Design review of a nanobody against a four-helix bundle protein

The starting design is a nanobody (VHH) that sits against the helices of a four-helix bundle protein from the bacterial candidate phyla, using all three CDRs and part of its framework. All structures and binding effects described here are computed, and none has been measured.

Target sequence: MLIKDFTDILAWQKAQSLAVSVITMLGKNDDITLKYEIIKAALSVPSAIAAGFERRSQGEFKEFLYLAKAKASEVRTLLLVAKDIQEIDQSTCDDLMSQVEDVSKLTYGFIKTFIDKDKKKKTTEAVA

Starting design: EVQLVESGGGLVQAGGSLRLSCVASGITLKDNIVAWYRQPPGNERDWVATIFKKDTEYADSVKGRFTVSRDNAKNTLYLQMNSLEPEDTATYYCWDSDNDIWGQGTLVTVSS

Co-folded model of the target and the binder:
């Protein structure tokens, strides 16, 4: 029994902070063409982690954690587009990109904490 | 070239303490997610503790007894293990997330 609530998960906490940062830094800027796409992708990251936590198995949870990593990469892509069309400055892009990288690393680190009972069962069957 | 080398394992009586070290070369640990895992004999590998910047996380089974820390000047990750129990017997590994590499492990045996 490692975690009782998804809010105790560090990866989720940093994903939540990323989403807040995106909304805070970009949300009042009407000159950002992709503003709502960026916000939607950023919110999807902590949402995927939370949804995965509520699944029935560790395998399903890992699938949602990989989905959260995919959504973090989507945020990265959209931020780079917004920077390349000069709608956000380098400092803003670098700050948010650093947060995206942290979330991606933490999500992968969390995936690695899981025990894979299917591997142990396969090893037992091979001996038997 | 990136390497992680654990040390500090050995035989200790229940209630005792050990300090494990993981020295990194070819990378800087400061901003990486770095973790300790352990594999008890005949069992699956279990997560023990993680450190990322100022944040730490612990498995429930070791919380309050084990402390993970990092010395950035020595590029070294530590695991201070106190109040050791026979159930803590395992090979302990360090892991670096950025490079997805493992050390070769250090054996800890806790006798009753």
């Amino acid at each position: 029994m490692l975690i009782k609530d998804f809010t105790d998960i560090l990866a989720w906490q940093k994903a939540q902070s990323l989403a807040v940062s995106v909304i805070t830094m970009l949300g009042k800027n009407d000159d950002i063409t992709l503003k709502y796409e960026i916000i939607k992708a950023a919110l999807s990251v902590p949402s995927a982690i939370a949804a995965g936590f509520e699944r029935r198995s560790q395998g399903e949870f890992k699938e949602f954690l990989y989905l959260a990593k995919a959504k973090a990469s989507e945020v990265r892509t959209l931020l780079l587009v917004a920077k390349d069309i000069q709608e956000i400055d380098q400092s803003t892009c670098d700050d948010l990109m650093s947060q995206v990288e942290d979330v991606s690393k933490l999500t992968y680190g969390f995936i690695k904490t899981f025990i894979d009972k299917d591997k142990k069962k396969k090893t037992t069957e091979a001996v038997a | 070239e990136v390497q992680l080398v654990e040390s500090g394992g050995g035989l200790v009586q229940a209630g005792g303490s050990l300090r494990l070290s993981c020295v990194a070369s070819g990378i800087t640990l400061k901003d990486n997610i770095v973790a300790w895992y352990r594999q008890p004999p005949g069992n699956e590998r279990d997560w023990v503790a993680t450190i990322f910047k100022k944040d730490t996380e612990y498995a429930d089974s070791v919380k309050g007894r084990f402390t993970v820390s990092r010395d950035n000047a020595k590029n070294t990750l530590y695991l201070q293990m106190n109040s050791l129990e026979p159930e803590d017997t395992a090979t302990y590994y360090c892991w670096d997330s950025d490079n997805d590499i493992w050390g070769q492990g250090t054996l800890v045996t806790v006798s009753s």

Numbering is sequential along each chain, with no antibody scheme applied. In CDR1, I33 rests on target K105 and L106. In CDR2, F52 lies against target D102 and L106, K53 and D55 form salt bridges with target D102 and K14 respectively, and E57 hydrogen-bonds to the backbone of target L10. In CDR3, W95 covers target Y108, G109 and K112, D98 pairs with target K105, and D100 makes a hydrogen bond to target Y108 and a salt bridge with K112. Framework residues Y37 and W47 meet target T113, and D60 touches target L2.

The first mutant, F52W, enlarges the ring lying against target D102 and L106. If tested, it should come out behind the starting design. No reliable pose emerges, perhaps because the indole is too bulky for this spot.

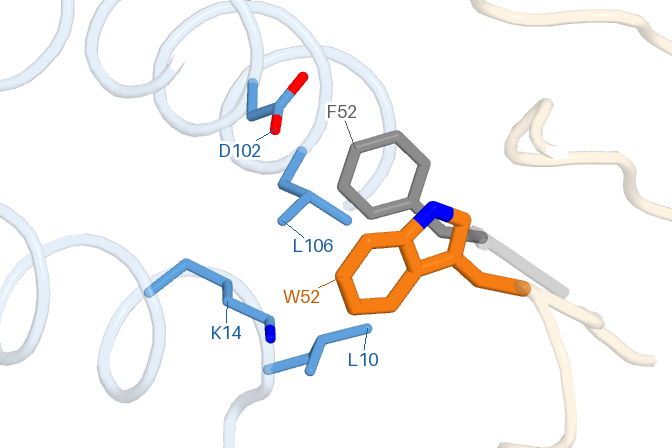
F52W beside target L10, K14, D102 and L106, with the old side chain gray, the new one orange and target residues blue. Throughout, dashed lines are the polar contacts of just the one model drawn; only those that persist from model to model count as bonds in the text.

F52L replaces the same ring with a smaller aliphatic side chain. This mutant is predicted to behave as an improved binder and becomes the working design. L52 keeps target L106 and trades D102 for K14. The pose shifts, bringing binder I33 onto target D102 and binder T50 onto target L10, while binder Y37 loses a hydrogen bond to the backbone of target K112 and binder D60 nears the like-charged target D8. Leucine may let CDR2 settle well enough to outweigh those costs.

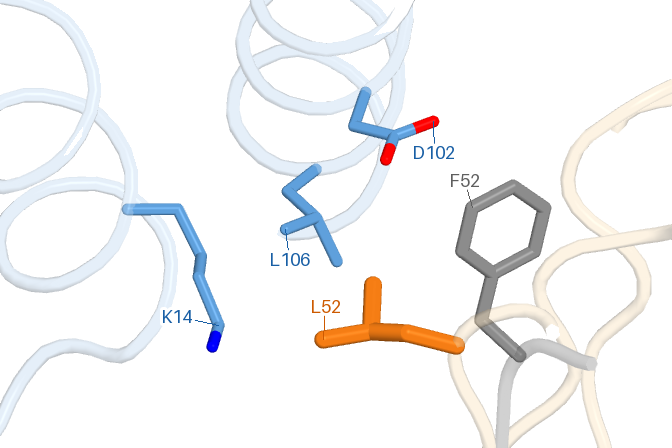
F52L with target K14, D102 and L106, the old binder overlaid on the new pose.

K53L puts a hydrocarbon in place of the lysine paired with target D102. Following this substitution, the modelled complex shows severely impaired binding. It has no dependable pose, and a likely cause is that leucine leaves the target carboxylate without its partner.

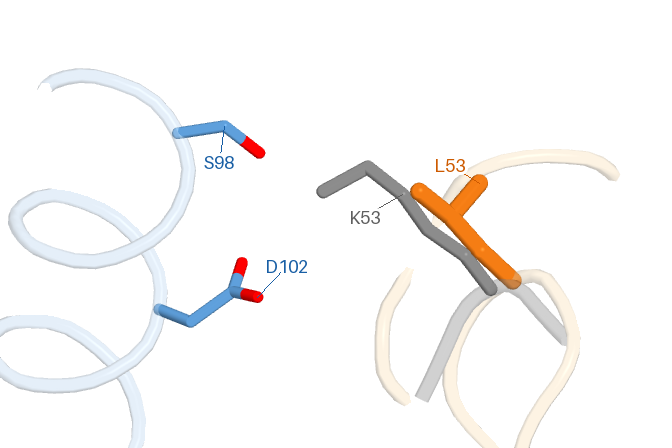
K53L with target S98 and D102, overlaid on the earlier pose.

L52I/E57M changes the leucine touching target K14 and L106, along with a glutamate that now lies on target L10 and forms a salt bridge with K14. If tested, the pair should fall far behind the working design. The binder cannot be placed with confidence. Losing the salt bridge is a plausible cause, though the two effects are not separated.

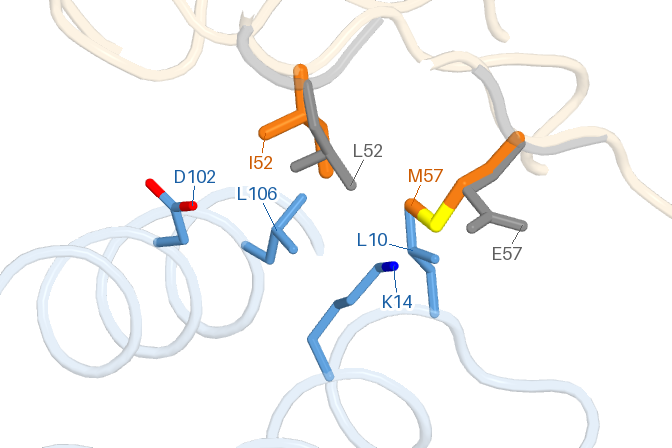
L52I/E57M with target L10, K14, D102 and L106, overlaid on the earlier pose.

S97R swaps a small CDR3 residue touching target K105 for a long, positive one. The mutant is predicted to be a badly compromised binder. Its pose is uncertain, but arginine could both crowd the helix and repel that lysine.

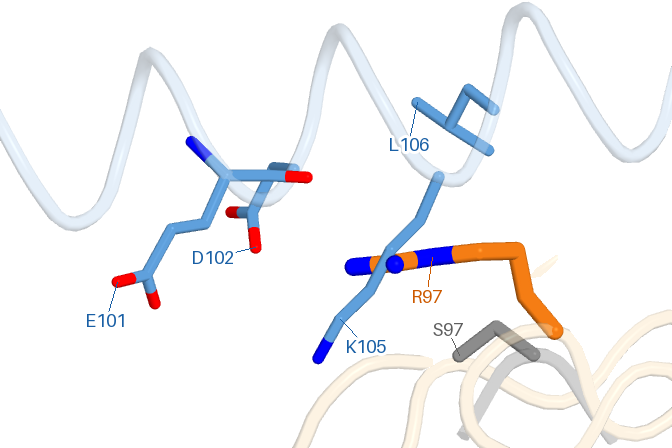
S97R with target E101, D102, K105 and L106, overlaid on the earlier pose.

D100I makes the residue resting on target Y108 hydrophobic. After this change, computed binding is much weaker. No clear pose remains, which suggests that lying beside an aromatic ring does not make this a hydrophobic site. Target K112, the aspartate's partner in the starting design, may still favor an acid.

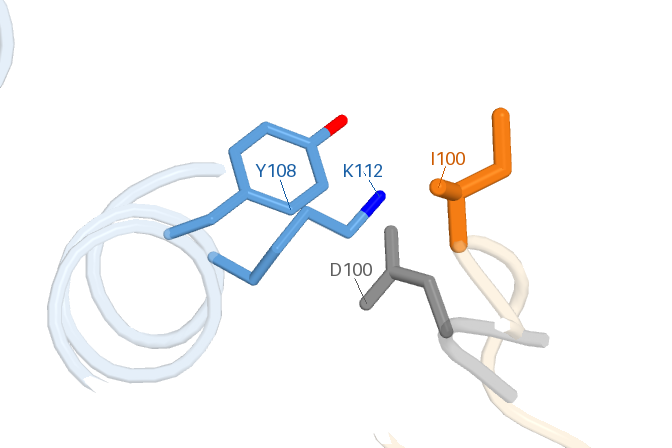
D100I with target Y108 and K112.

E57Q keeps the shape of the glutamate that contacts target L10 and K14 but removes its charge. In a test, it should trail the working design. The model settles on no trustworthy pose. Because the side chains are so alike, the result points to the value of a negative charge near target K14.

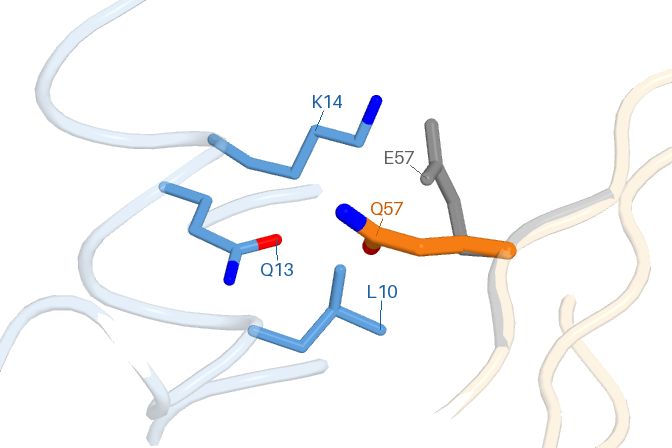
E57Q with target L10, Q13 and K14, overlaid on the earlier pose.

L52R/D100N puts a positive charge where leucine meets target K14 and L106, and neutralizes the aspartate on target Y108. In the prediction, it behaves as a far poorer binder. No pose is well defined. Repulsion from target K14 or weaker attraction to target K112 could each contribute.

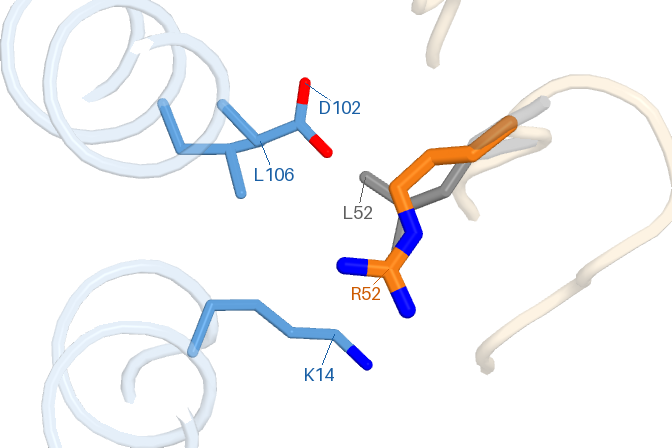
L52R with target K14, D102 and L106, overlaid on the earlier pose.

D98A removes the carboxylate that forms a salt bridge with target K105. Following D98A, the complex is expected to show greatly impaired binding. Its arrangement becomes uncertain, consistent with this charge pair anchoring CDR3.

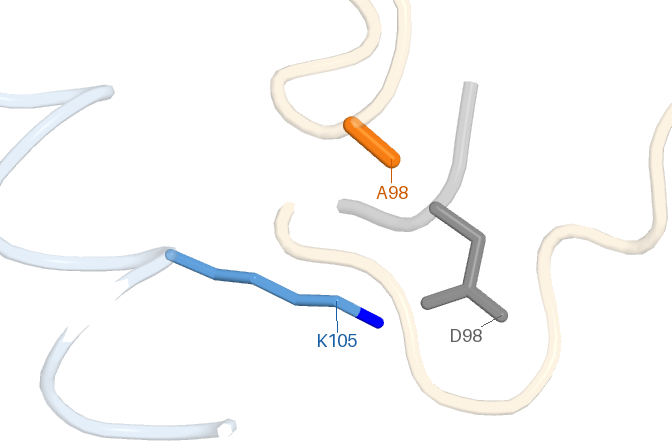
D98A with target K105.

E57G strips away the side chain that lies on target L10 and pairs with K14. If tested, it should come out well behind the working design. There is no reliable pose to inspect. The penalty exceeds that of glutamine, possibly because glycine gives up packing as well as charge and loosens the backbone.

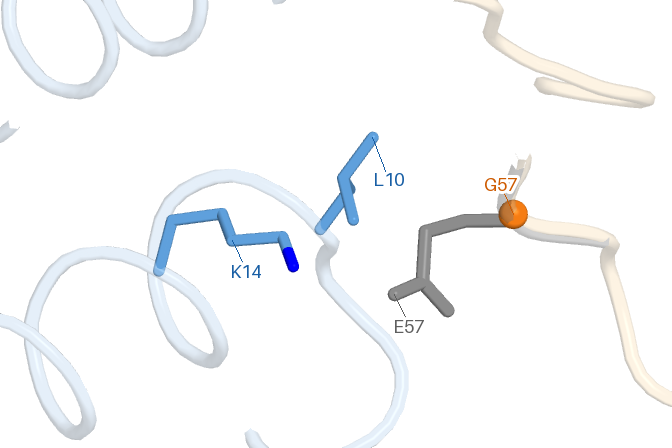
E57G with target L10 and K14, overlaid on the earlier pose.

D100L replaces the aspartate against target Y108 with leucine. This mutant is modelled as a heavily compromised binder, with no convincing placement. Since leucine and isoleucine fare alike, lost charge or polarity is a likelier cause than side-chain branching.

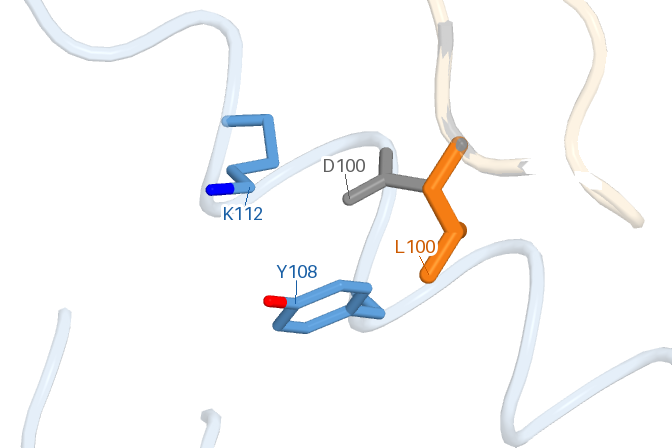
D100L with target Y108 and K112, overlaid on the earlier pose.

T50S/S97D trims a methyl group from the threonine on target L10 and makes the serine on target K105 an acid. With both in place, predicted binding drops sharply. The pose is unresolved, so contacts cannot assign the loss to either substitution, but adding an acid near a lysine evidently guarantees nothing.

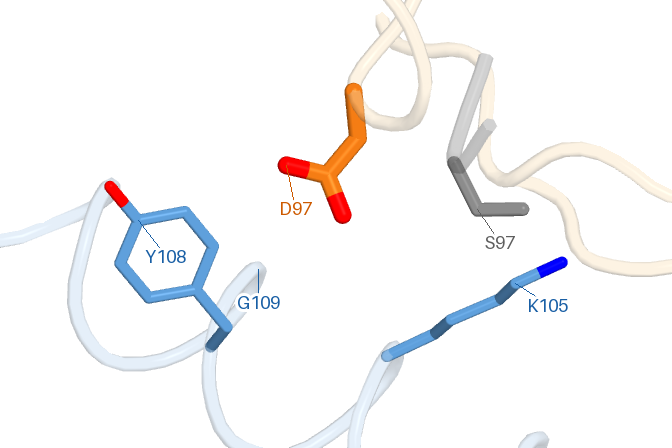
S97D with target K105, Y108 and G109.

L52I/S97G reshapes the leucine on target K14 and L106 and removes the serine side chain on target K105. If tested, it should come out far ahead of the working design, and both substitutions are carried forward. I52 touches target K14 and D102, while G97 only grazes target K105. Binder D98 now lies against that lysine as well as pairing with it, binder R45 reaches target T113, and binder D46 hydrogen-bonds to the backbone of target M1. Glycine may let CDR3 seat better, although this mutant alone cannot divide the credit.

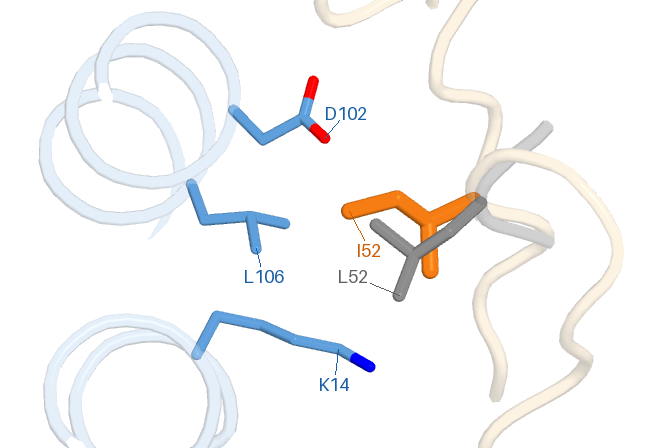
L52I with target K14, D102 and L106.

D98S puts a small hydroxyl side chain in place of the aspartate lying against and paired with target K105. The mutant is predicted to be a much weaker binder. As with alanine, no dependable pose is found, suggesting that polarity cannot stand in for the charge.

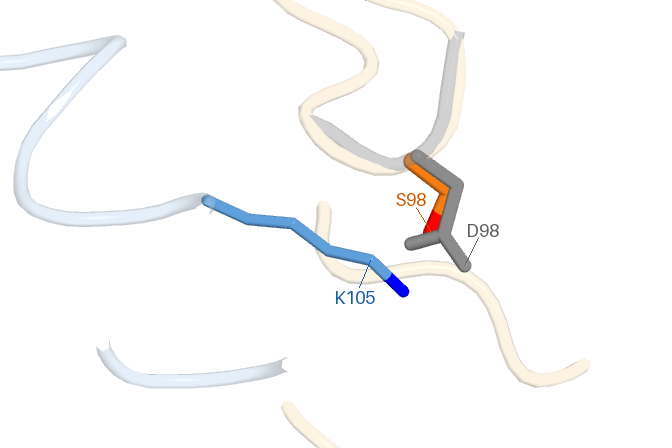
D98S with target K105, overlaid on the earlier pose.

G97E adds a long acidic side chain where glycine skims target K105. Following this substitution, the modelled complex shows impaired binding. E97 does not pair with the lysine, instead touching target G109 and hydrogen-bonding to its backbone. The pose shifts, and binder W95 gains target T113, but binder I33 and R45 lose target D102 and T113 respectively. Making room for the side chain seems to cost more than its contacts return.

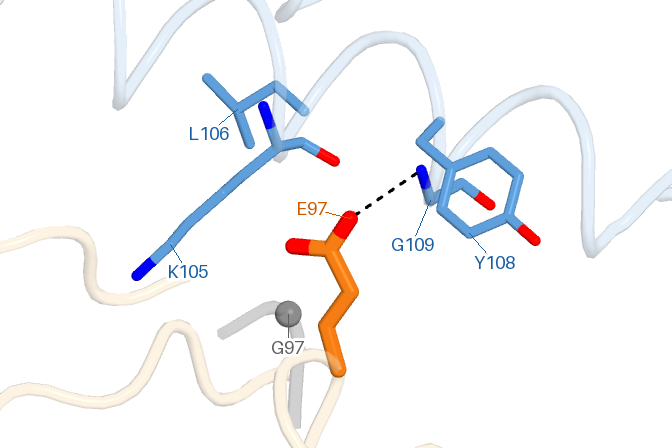
G97E with target K105, L106, Y108 and G109.

I52L restores leucine where isoleucine touches target K14 and D102. In a test it should come out ahead, and it becomes the working design. In a shifted pose, L52 lies across target D102, K105 and L106. The backbone of binder D31 hydrogen-bonds to target K105 and binder W47 meets target M1 and T113, though some contacts go, including binder Y37 on target T113. Leucine appears to fit this helix better. The design now differs from the F52L mutant only by S97G, so the earlier large gain can be traced to glycine.

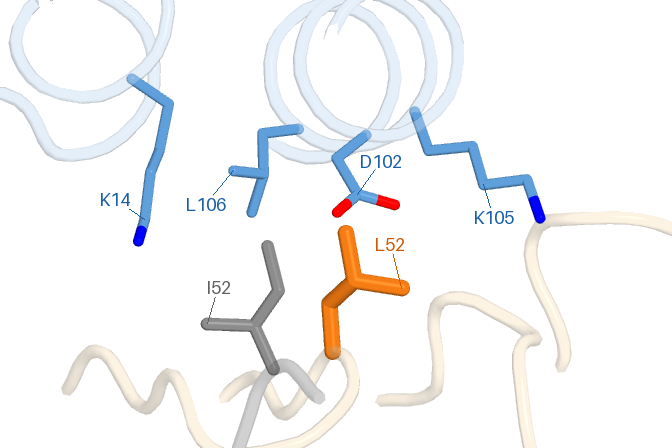
I52L with target K14, D102, K105 and L106.

D55P introduces proline where aspartate rests on target L10 and forms a salt bridge with K14. The mutant behaves computationally as a severely compromised binder. P55 hardly reaches that lysine, and the pose moves. Binder E44 gains a salt bridge with target K117, but binder D31 and W47 lose the contacts just described. Both the missing charge and a constrained CDR2 backbone may be responsible.

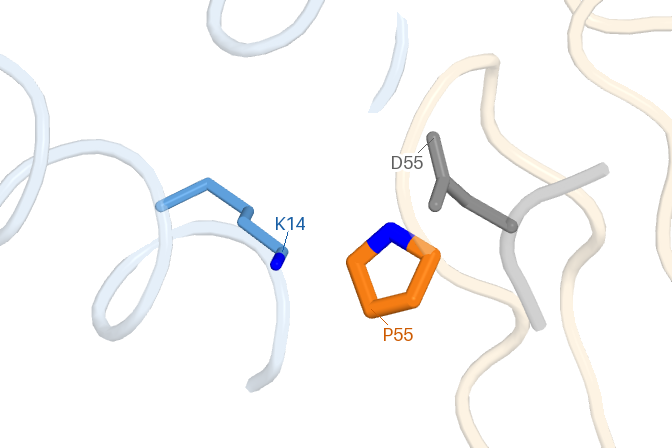
D55P with target K14, the old binder overlaid on the new pose.

D31L/E57Y changes the residue whose backbone bonds to target K105 and the glutamate that now bonds to the backbone of target L10. Following these substitutions, predicted binding is greatly impaired. L31 finds no lasting contact, while Y57 lies on target L10 and K14 and hydrogen-bonds to the lysine. The pose shifts and binder W47 leaves target M1 and T113. Removing two acids from a binder facing a lysine-rich surface may explain the loss, but neither substitution is isolated.

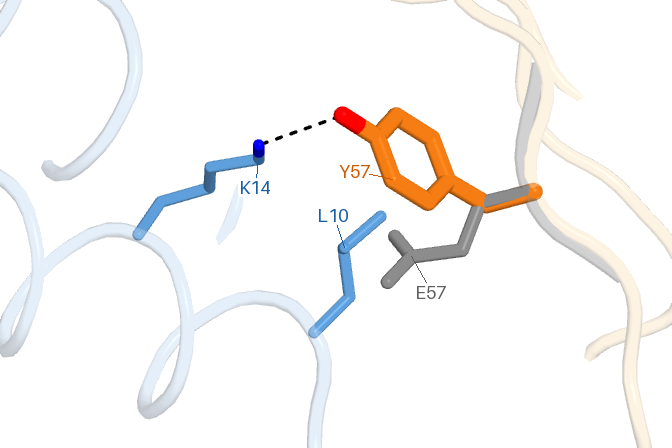
E57Y with target L10 and K14, the old binder overlaid on the new pose.

The best design overall is F52L/S97G. It is predicted to bind far better than the starting design, and its interface is modelled with confidence.

Final design: EVQLVESGGGLVQAGGSLRLSCVASGITLKDNIVAWYRQPPGNERDWVATILKKDTEYADSVKGRFTVSRDNAKNTLYLQMNSLEPEDTATYYCWDGDNDIWGQGTLVTVSS

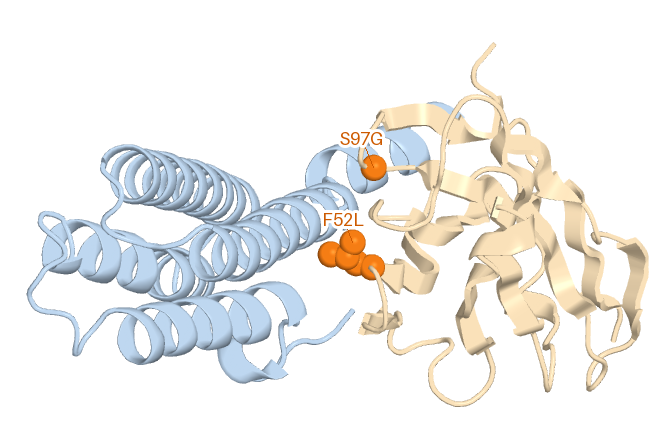
The whole final complex, with the target pale blue, the binder pale orange and the substitutions F52L and S97G as orange spheres.

The predictions favor a binder that matches this target's charges around a compact hydrophobic contact. Binder K53 should stay positive for target D102, while binder D55, D98 and D100 should stay acidic for target K14, K105 and K112 respectively. Binder position 57 does best as glutamate, near target L10 and K14. Leucine is the best residue tried at binder position 52, where it joins I33 on target K105 and L106, and glycine is the best at position 97. Binder W95, over target Y108, G109 and K112, and W47, on target M1 and T113, supply further packing, although neither has been varied. The predictions argue against aromatic bulk at binder position 52, large or charged side chains at 97, proline at 55, hydrophobic residues at 53 or 100, and loss of the acid at 57 or 98.